HisP is the ATP-binding subunit of a bacterial histidine transporter. The site considered here was a largely hydrophobic stretch of its beta strands, bordered by loops and helices. The starting design was a 63-residue minibinder that met this site with a strand and two helices.

Target sequence: MADKKQLQLLRTRLTMVFQHFNLWSHMTVLENVMEAPVQVLGLGKQEARQRAERYLDKVGIDQRARAKYPAHLSGGQQQRVSIARALAMEPEVLLFDEPTSALDPELVGEVLRIMQQLAEEGKTMVVVTHEMEFARHVSNQVIFLHQGLIEEQGPPAQLFDNPQSPRLRQFLSGALK

Starting binder: MSKKIKVVSIIFADEGISLAELNPEQLKRLLARVLSRILGDDPEEVVEEIMEHLRERQEEENQ

Here is the predicted structure of the unmutated complex.
Amino acid sequence: MADKKQLQLLRTRLTMVFQHFNLWSHMTVLENVMEAPVQVLGLGKQEARQRAERYLDKVGIDQRARAKYPAHLSGGQQQRVSIARALAMEPEVLLFDEPTSALDPELVGEVLRIMQQLAEEGKTMVVVTHEMEFARHVSNQVIFLHQGLIEEQGPPAQLFDNPQSPRLRQFLSGALK
Amino acid sequence: MSKKIKVVSIIFADEGISLAELNPEQLKRLLARVLSRILGDDPEEVVEEIMEHLRERQEEENQ
């Protein structure tokens, strides 16, 4: 059984996906995705399993991986399982906090592709990221922060094609990381 | 009725900064602004739950 404090943070209105995967190491992949639907939403185990398998399908986690424990997965697979766990709560908002920054470069694309598919399906998402192509092509609104304050915000076209802030201009021209 | 914002990207100018590393009051104001446009109601309780989660996670990773 997962820690009750962590279960309560997987709320129905908003769920979070972090840079570090946060999977419960003592549970299988399938159990990780089922746990909050059972414990927080009160679903029966059969219903929770069916939901979990749908979301694991959506993020591309095959049948063989579902009985494995997180330690046996790549970082990209673990992050995709983490996304499925968040989706299984069927939240109003998904919050991603640098979901690809800890991944090896070759794994970043698979996570971004899932996030793009979720956006195309109309999911509501707040994404903290330095993946400029995602922000440019997927977002409806972009917010550029400096020292915790909003420096500039607006539609992607405004921020990326017509930046007003000198700092944002430097950031974009230098391909800052 | 105004356009519904579905996907918001937040980009930090500062290298290596995440939501958990913002000043708590700055973070609370940012989340309140973003979530009020998305949720359409007072987001205060959701914001406080997010802040609690981020603090607990940061503390666990530092152990």
């Amino acid at each position: 059984m997962a820690d009750k404090k962590q279960l309560q943070l997987l709320r129905t209105r908003l769920t979070m996906v972090f840079q570090h995967f946060n999977l419960w190491s003592h549970m299988t992949v399938l159990e990780n995705v089922m746990e909050a639907p059972v414990q927080v939403l009160g679903l029966g185990k059969q219903e929770a399993r069916q939901r979990a398998e749908r979301y694991l399908d959506k993020v591309g986690i095959d049948q063989r991986a579902r009985a494995k424990y997180p330690a046996h997965l790549s970082g990209g697979q673990q992050q995709r399982v983490s996304i499925a766990r968040a989706l299984a709560m069927e939240p109003e908002v998904l919050l991603f906090d640098e979901p690809t920054s800890a991944l090896d470069p070759e794994l970043v694309g698979e996570v971004l592709r899932i996030m793009q598919q979720l956006a195309e399906e109309g999911k509501t998402m707040v994404v903290v990221t330095h993946e400029m192509e995602f922000a440019r092509h997927v977002s409806n609104q972009v917010i550029f922060l400096h020292q915790g304050l909003i420096e500039e915000q607006g539609p992607p076209a405004q921020l990326f094609d017509n930046p007003q802030s000198p700092r944002l201009r430097q950031f974009l021209s230098g391909a800052l990381k | 009725m105004s356009k519904k914002i579905k996907v918001v990207s937040i980009i930090f100018a500062d290298e290596g900064i995440s939501l958990a590393e913002l000043n708590p009051e700055q973070l609370k104001r940012l989340l309140a602004r973003v979530l009020s446009r998305i949720l359409g109601d007072d987001p205060e309780e959701v914001v406080e739950e997010i802040m609690e989660h981020l603090r607990e996670r940061q503390e666990e990773e530092n152990q």

All structures and binding effects described here came from computation, not experiment.

## Step 1: Both helices

The binder edits Arg37Tyr + Glu49Gln were predicted to be tolerated but brought no gain and were not kept. Where arginine had only grazed target Gln153, Tyr37 hydrogen-bonded to it and to Gln141. Position 49 moved from target Arg11 to Leu10. Small packing losses elsewhere may have offset the new bonds.

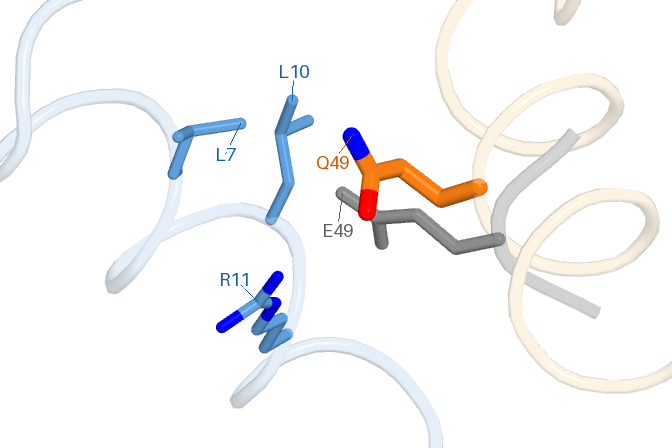
Glu49Gln near target Leu7, Leu10 and Arg11, with the old side chain gray, the new one orange and target residues blue. Here and below, any dashes link polar atoms that lie close in one sampled model; the text counts only contacts that most of the models share.

## Step 2: The end of the second helix

Arg57Glu + Glu61Arg left the score about level, so the starting design stayed. Glu57 lay against target Phe18, as arginine had, and added a hydrogen bond to Asn22. Arg61 hardly reached the target.

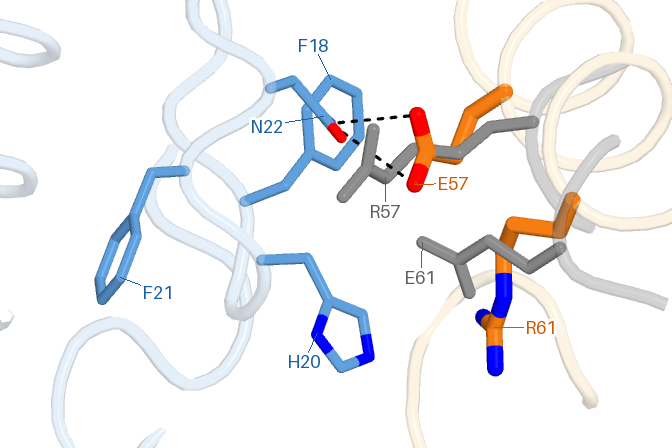
Arg57Glu + Glu61Arg beside target Phe18, His20 and Asn22.

## Step 3: Four charged residues

Asp14Glu + Arg33Ala + Arg37Met + Arg57Glu was predicted to bind better and became the best design so far. In the loop after the binder's strand, Glu14 preserved a hydrogen bond to the backbone of target Gln147. In the first helix, Ala33 largely let go of target Ile150, while Met37 settled against target Gln141. Glu57 stayed on target Phe18. Removing three arginines also made the binder more negative, but no single cause could be isolated.

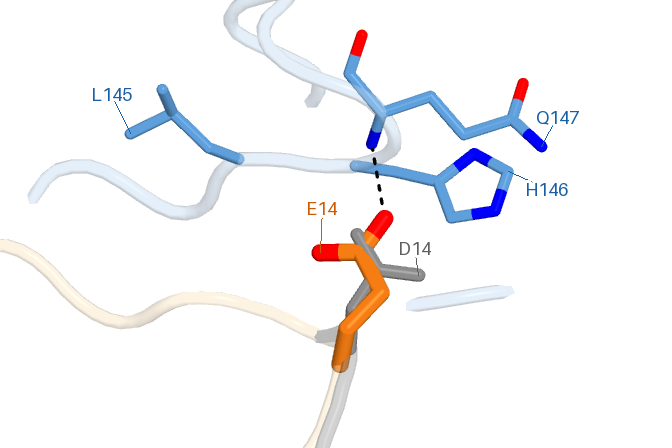
Asp14Glu near target Leu145, His146 and Gln147.

## Step 4: Branched side chains

Ile11Thr + Leu54Ile was predicted to be neutral and was not adopted. On the binder's strand, Thr11 lost isoleucine's contacts with target Val142 and Phe144, but reached His130 and hydrogen-bonded to the Thr129 backbone, perhaps in compensation. In the second helix, Ile54 held target Met16 but lost Phe18.

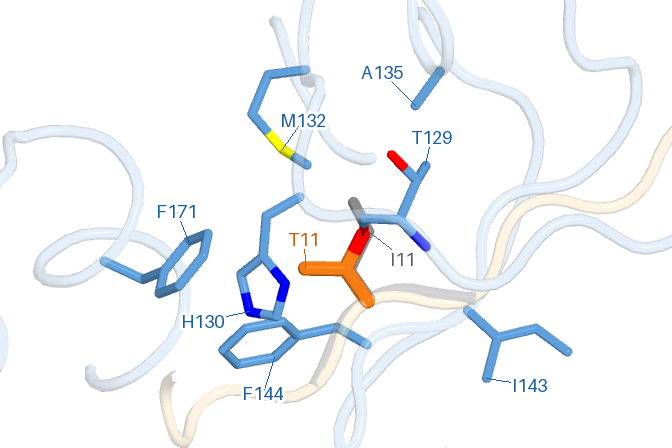
Ile11Thr among target Thr129, His130, Met132 and Phe171.

## Step 5: Along the strand

Val7Lys + Ser9Val + Ala13Val was far inferior by the score and was discarded. Val7 had nestled among target Ala119, Met125 and Val138, an unwelcoming place for a charge. The binder's strand apparently slipped by one residue: Val9 took over the backbone bonds to target Met125 and Val127 that Val8 had made, and position 13 lost its backbone bond to target Leu145.

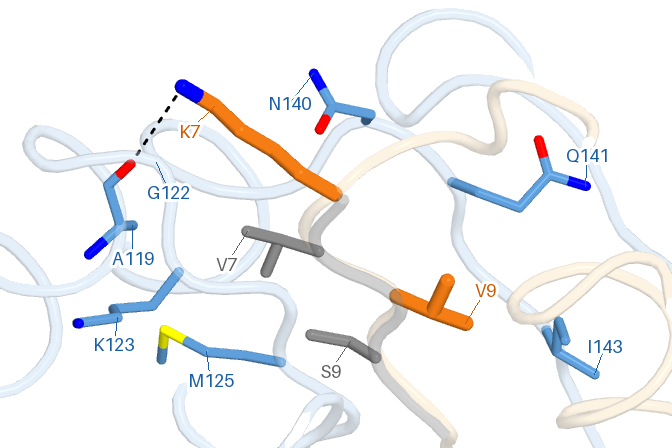
Val7Lys + Ser9Val near target Ala119, Met125, Gln141 and Ile143.

## Step 6: The strand and its surroundings

Lys4Glu + Val7Ile + Ile10Leu + Val46Phe was expected neither to help nor to hurt, and was left behind. Ile7 and Leu10 preserved the strand's backbone bonds and packing, suggesting room for similar hydrophobic shapes. Phe46 reached target Leu10 and Arg13 from the second helix, while Glu4 remained peripheral.

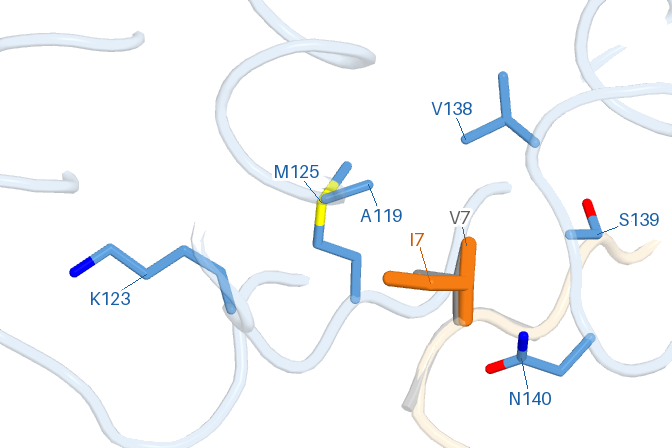
Val7Ile among target Ala119, Met125 and Val138.

## Step 7: Resizing hydrophobic residues

Ala13Val + Val46Leu + Ile50Ala was predicted to be advantageous, and all three edits were carried forward. Val13 retained alanine's contacts with target Phe144 and His146. Leu46 reached target Arg13 and Leu14, where valine had made no steady contact, while Ala50 kept target Leu14 but gave up Leu95. Binder Glu45 also gained a salt bridge to target Arg13. Redistributing bulk may have seated the second helix more comfortably.

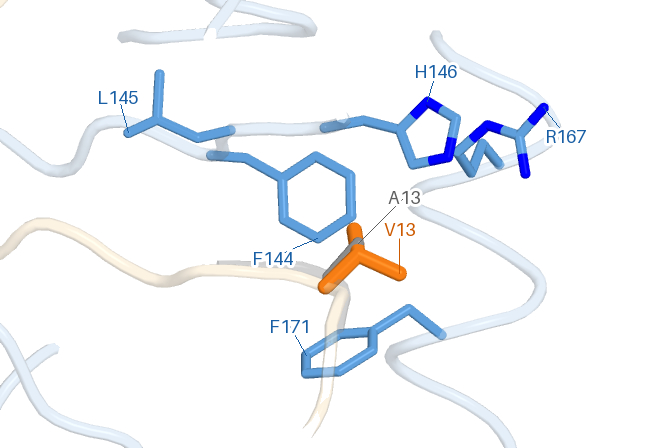
Ala13Val beside target Phe144, Leu145 and His146.

## Step 8: A hydroxyl and a ring

With Val7Ser + Ile38Phe, the design was predicted to bind worse, and neither edit was kept. Ser7 exchanged valine's hydrophobic packing for hydrogen bonds to the backbone of target Val138 and Asn140. In the first helix, Phe38 added target Val126 to its contact with Thr124. The emptier pocket around position 7 was a plausible cost.

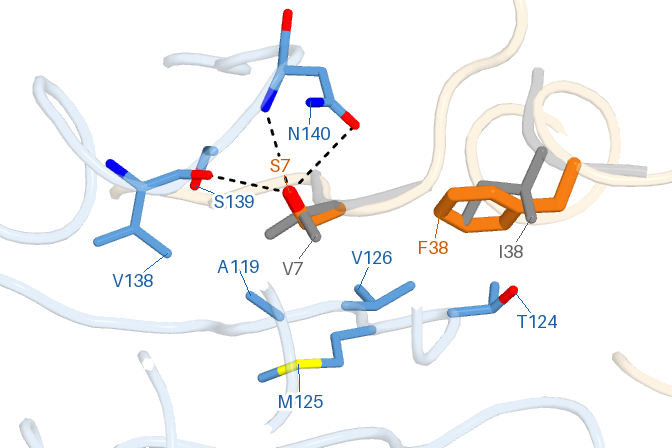
Val7Ser + Ile38Phe near target Thr124, Val126, Val138 and Asn140.

## Step 9: Two aromatic residues

Ser9Tyr + Leu54Phe was inferior by the score and was dropped. Little Ser9 had touched target Ala135 and hydrogen-bonded to Ser139. Tyrosine reached further, to target Val127, Phe134 and Val142, but lost that bond, and neighboring binder Ile10 lost its backbone bond to target Thr129. The ring may have pried the strands apart. Phe54 lay against target Met16 and Phe18.

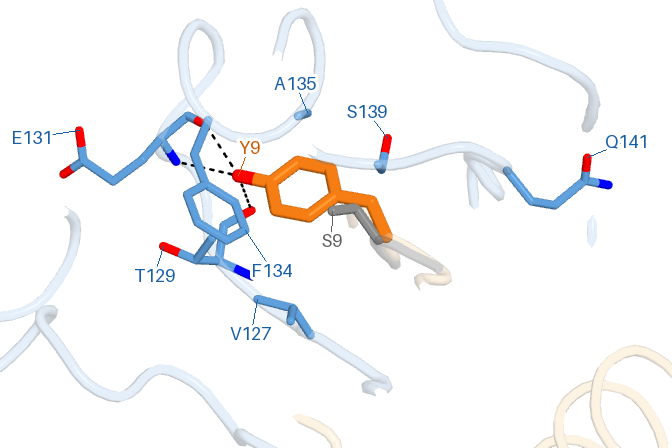
Ser9Tyr among target Val127, Thr129, Phe134 and Ser139.

## Step 10: Loops and the second helix

Lys6Gln + Val13Ile + Leu19Asn + Glu49Thr was predicted to be very damaging and was rejected. Binder Leu19 had covered target Leu95, Asp97 and Val128, whereas polar asparagine found no lasting contact. Thr49 lost glutamate's hydrogen bonds to the target backbone from Thr12 to Leu14. Gln6 kept its backbone bonds and Ile13 gained packing, so positions 19 and 49 were the likelier causes.

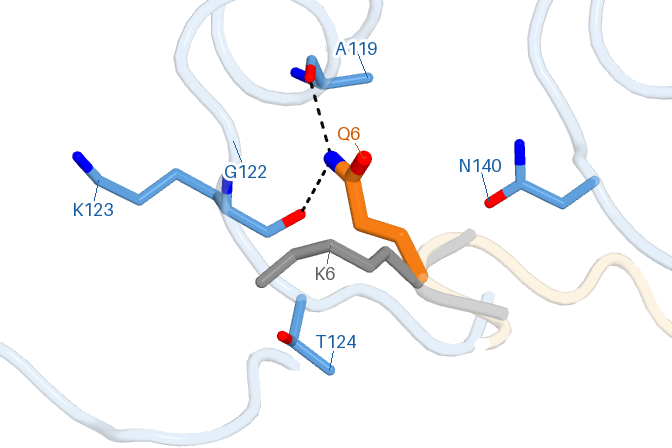
Lys6Gln near target Ala119, Gly122 and Lys123.

## Step 11: The edge of the interface

Ala20Leu + Glu60Arg was superior by the score, giving a new best design so far. Near the end of the second helix, Arg60 rested on target Asn22, where glutamate had made no steady contact. Loop residue Leu20 only brushed target Phe18 and Asp97, and binder Ile10 picked up target Ile143. These modest changes did not reveal which edit mattered.

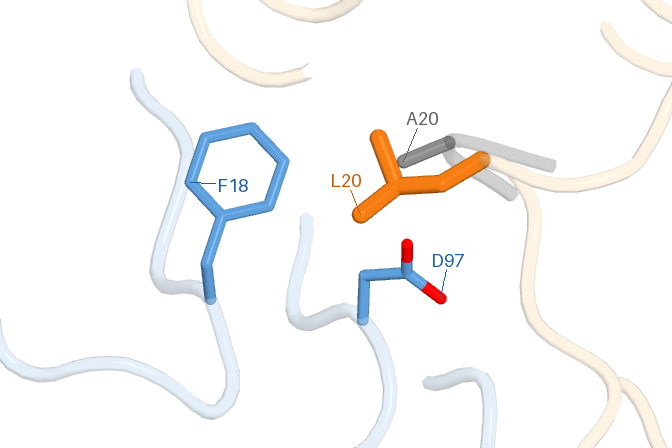
Ala20Leu beside target Phe18 and Asp97.

## Step 12: Three leucines

Leu20Lys + Leu35Glu + Leu54Glu was expected to hurt greatly and was not kept. Leu35 had contacted target Leu14 and Val93, but Glu35 met target Leu10 instead. Glu54 lost target Met16 and Phe18 altogether, although Lys20 now leaned on that phenylalanine. Carboxylates are costly to pull out of water, which probably made them poor partners for these greasy surfaces.

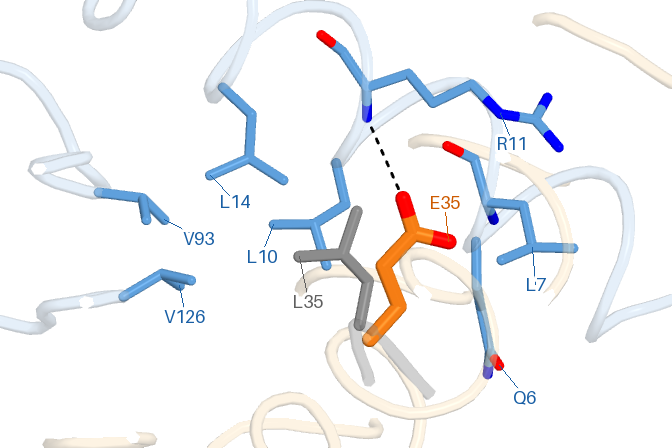
Leu35Glu near target Leu10, Leu14 and Val93.

## Step 13: The strand and both helices

Ile11Leu + Met37Tyr + Ala50Val + Glu52Arg was predicted to bind much worse and was set aside. Leu11 traded the rings of target Phe144 and Phe171 for Thr129 and Ala135, while Tyr37 lost target Ile143. Val50 still touched target Leu14, but binder Glu45 and Glu49 lost bonds to target Arg13, possibly because added bulk nudged the helix. Arg52 stayed clear of the target. Several losses may have added up.

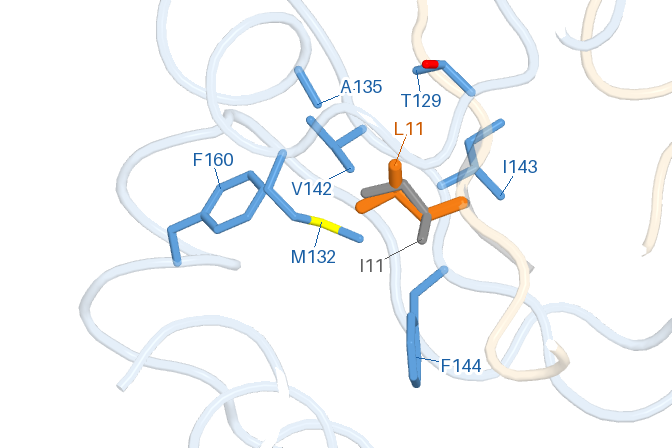
Ile11Leu among target Thr129, Met132, Ala135 and Phe144.

## Step 14: Around the rim

Ile5Leu + Ile38Leu + Glu56Tyr + Arg60Val was predicted to be damaging, so the best design so far stood. Leu5 lost target Gln141, the short Val60 no longer reached target Asn22, and Leu38 stayed on target Thr124. Tyr56 made new contacts near the target's N-terminus, including a hydrogen bond to Asp3, apparently without making up the difference.

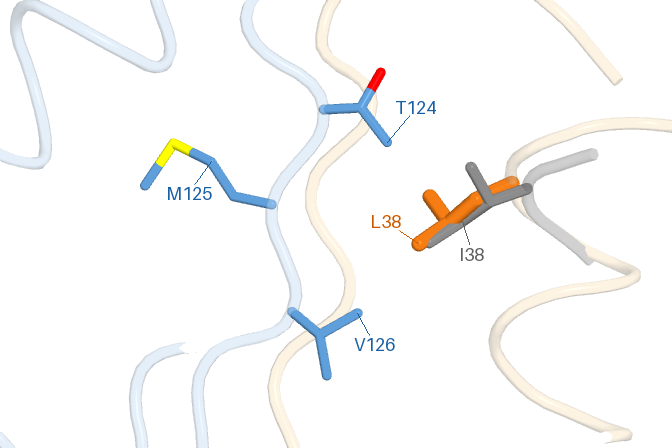
Ile38Leu beside target Thr124, Met125 and Val126.

## Step 15: Strand, loop and helix

Val8Thr + Leu19Lys + Glu45Asp came out far inferior by the score and was discarded. Thr8 lost valine's packing against target Gln141 and Ile143, along with a backbone bond to Val127. Lys19 left the patch around target Leu95 and Val128. Asp45 preserved the salt bridge to target Arg13, pointing to the two lost hydrophobic side chains as the likely trouble.

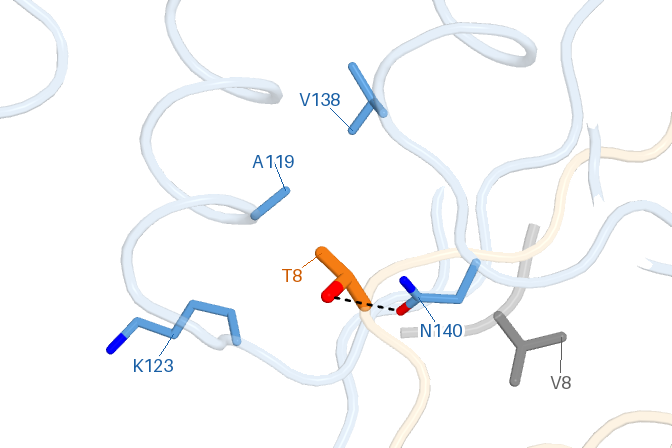
Val8Thr, with the old binder laid onto the new pose, near target Ala119, Lys123, Val138 and Asn140.

## Step 16: In and before the strand

Lys6Glu + Val8Met + Ser9Leu + Phe12Tyr was predicted to bind far worse and was not adopted. Glu6 exchanged contact with target Gly122 for a hydrogen bond to Thr124, while Met8 and Tyr12 kept their predecessors' partners. Like tyrosine earlier, Leu9 gained packing but lost the bond to target Ser139. That hinted at a preference for serine, though the contacts did not explain so large a drop.

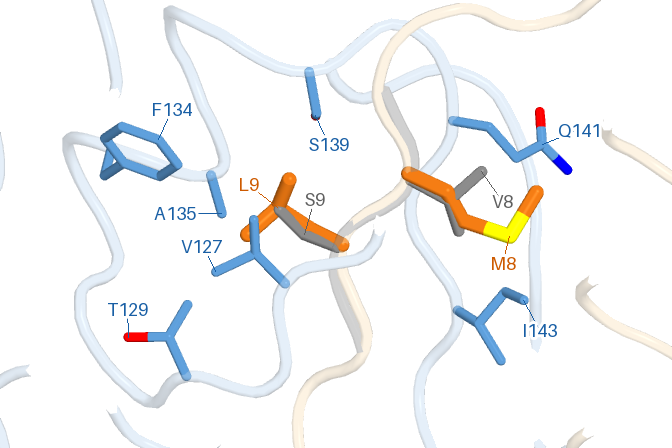
Val8Met + Ser9Leu near target Val127, Phe134, Ser139 and Ile143.

## Step 17: Three tyrosines and a valine

Phe12Tyr + Leu20Val + Glu45Tyr + His53Tyr was expected to hurt badly and was dropped. Tyr45 replaced the salt bridge to target Arg13 with simple packing, and Tyr53 lost histidine's hydrogen bond to the backbone of target Leu14. Val20 touched target Phe18. The lost polar links may have mattered, but Tyr12, despite keeping its packing, had now appeared in two large declines.

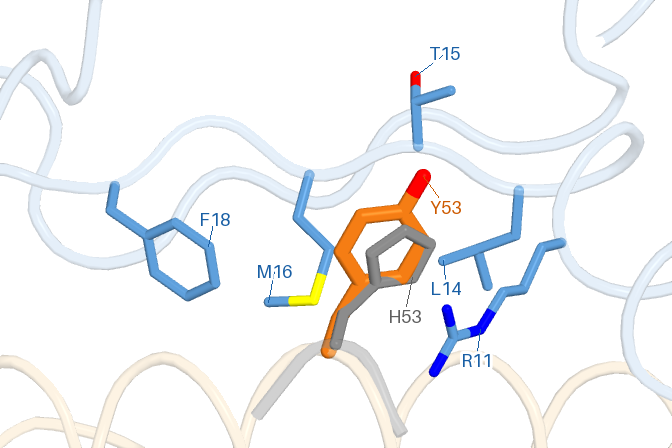
His53Tyr beside target Leu14, Met16 and Phe18.

## Step 18: Rings and lysines

Leu19Phe + Glu52Lys + Glu57Tyr + Glu61Lys was inferior by the score and was not kept. Phe19 retained all of leucine's partners. Tyr57 stayed on target Phe18 but moved its hydrogen bond from Asn22 to the His20 backbone, and neither lysine engaged the target. The contacts offered no clear explanation, although the shift toward positive charge may have contributed.

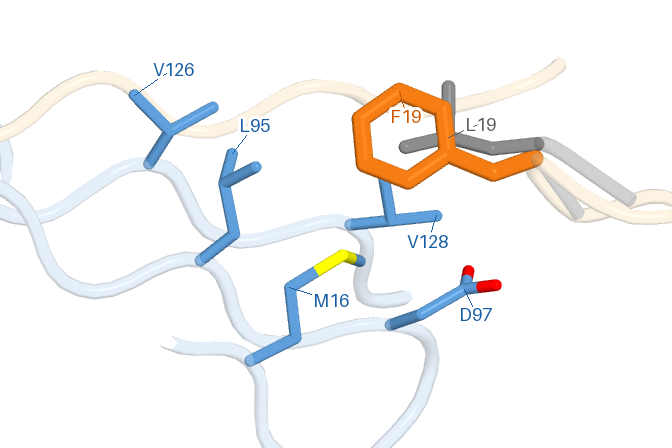
Leu19Phe among target Leu95, Asp97 and Val128.

## The final design and what HisP wanted

The overall best design came from step 11 and was predicted to bind far better than the start. It carried Ala13Val + Asp14Glu + Ala20Leu + Arg33Ala + Arg37Met + Val46Leu + Ile50Ala + Arg57Glu + Glu60Arg.

Final binder: MSKKIKVVSIIFVEEGISLLELNPEQLKRLLAAVLSMILGDDPEELVEEAMEHLREEQERENQ

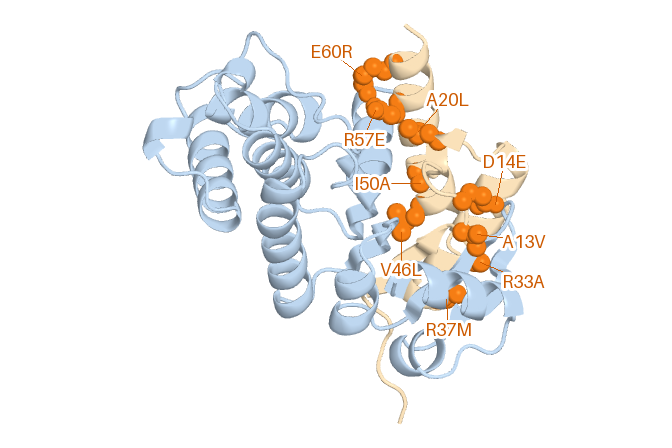
The final complex, with the target pale blue, the binder pale orange and side chains that differ from the start as orange spheres.

Above all, the predictions favored a binder strand paired on both edges, with target Met125 to Thr129 on one side and Asn140 to Leu145 on the other. Its preferred side chains were compact and hydrophobic at binder positions 7, 8 and 10, with serine at 9 and phenylalanine at 12. Isoleucine suited position 11, where threonine was also tolerated.

Around that strand, they favored binder Leu19 over target Leu95 and Val128, and hydrophobic residues at binder positions 35, 46 and 54 against target Leu14, Met16 and Phe18. Binder Glu45, Glu49 and His53 supplied polar links to target Arg13 and Leu14. Met37, a small Ala50 and Arg60 belonged to favorable combinations, though none was tested alone.

The predictions disfavored combinations that put polar or charged residues at binder positions 7, 8, 19, 35 or 54, added bulk at 9, or broke the second helix's polar links. They rewarded refinements around the edges that left the strand pairing and its hydrophobic cover intact.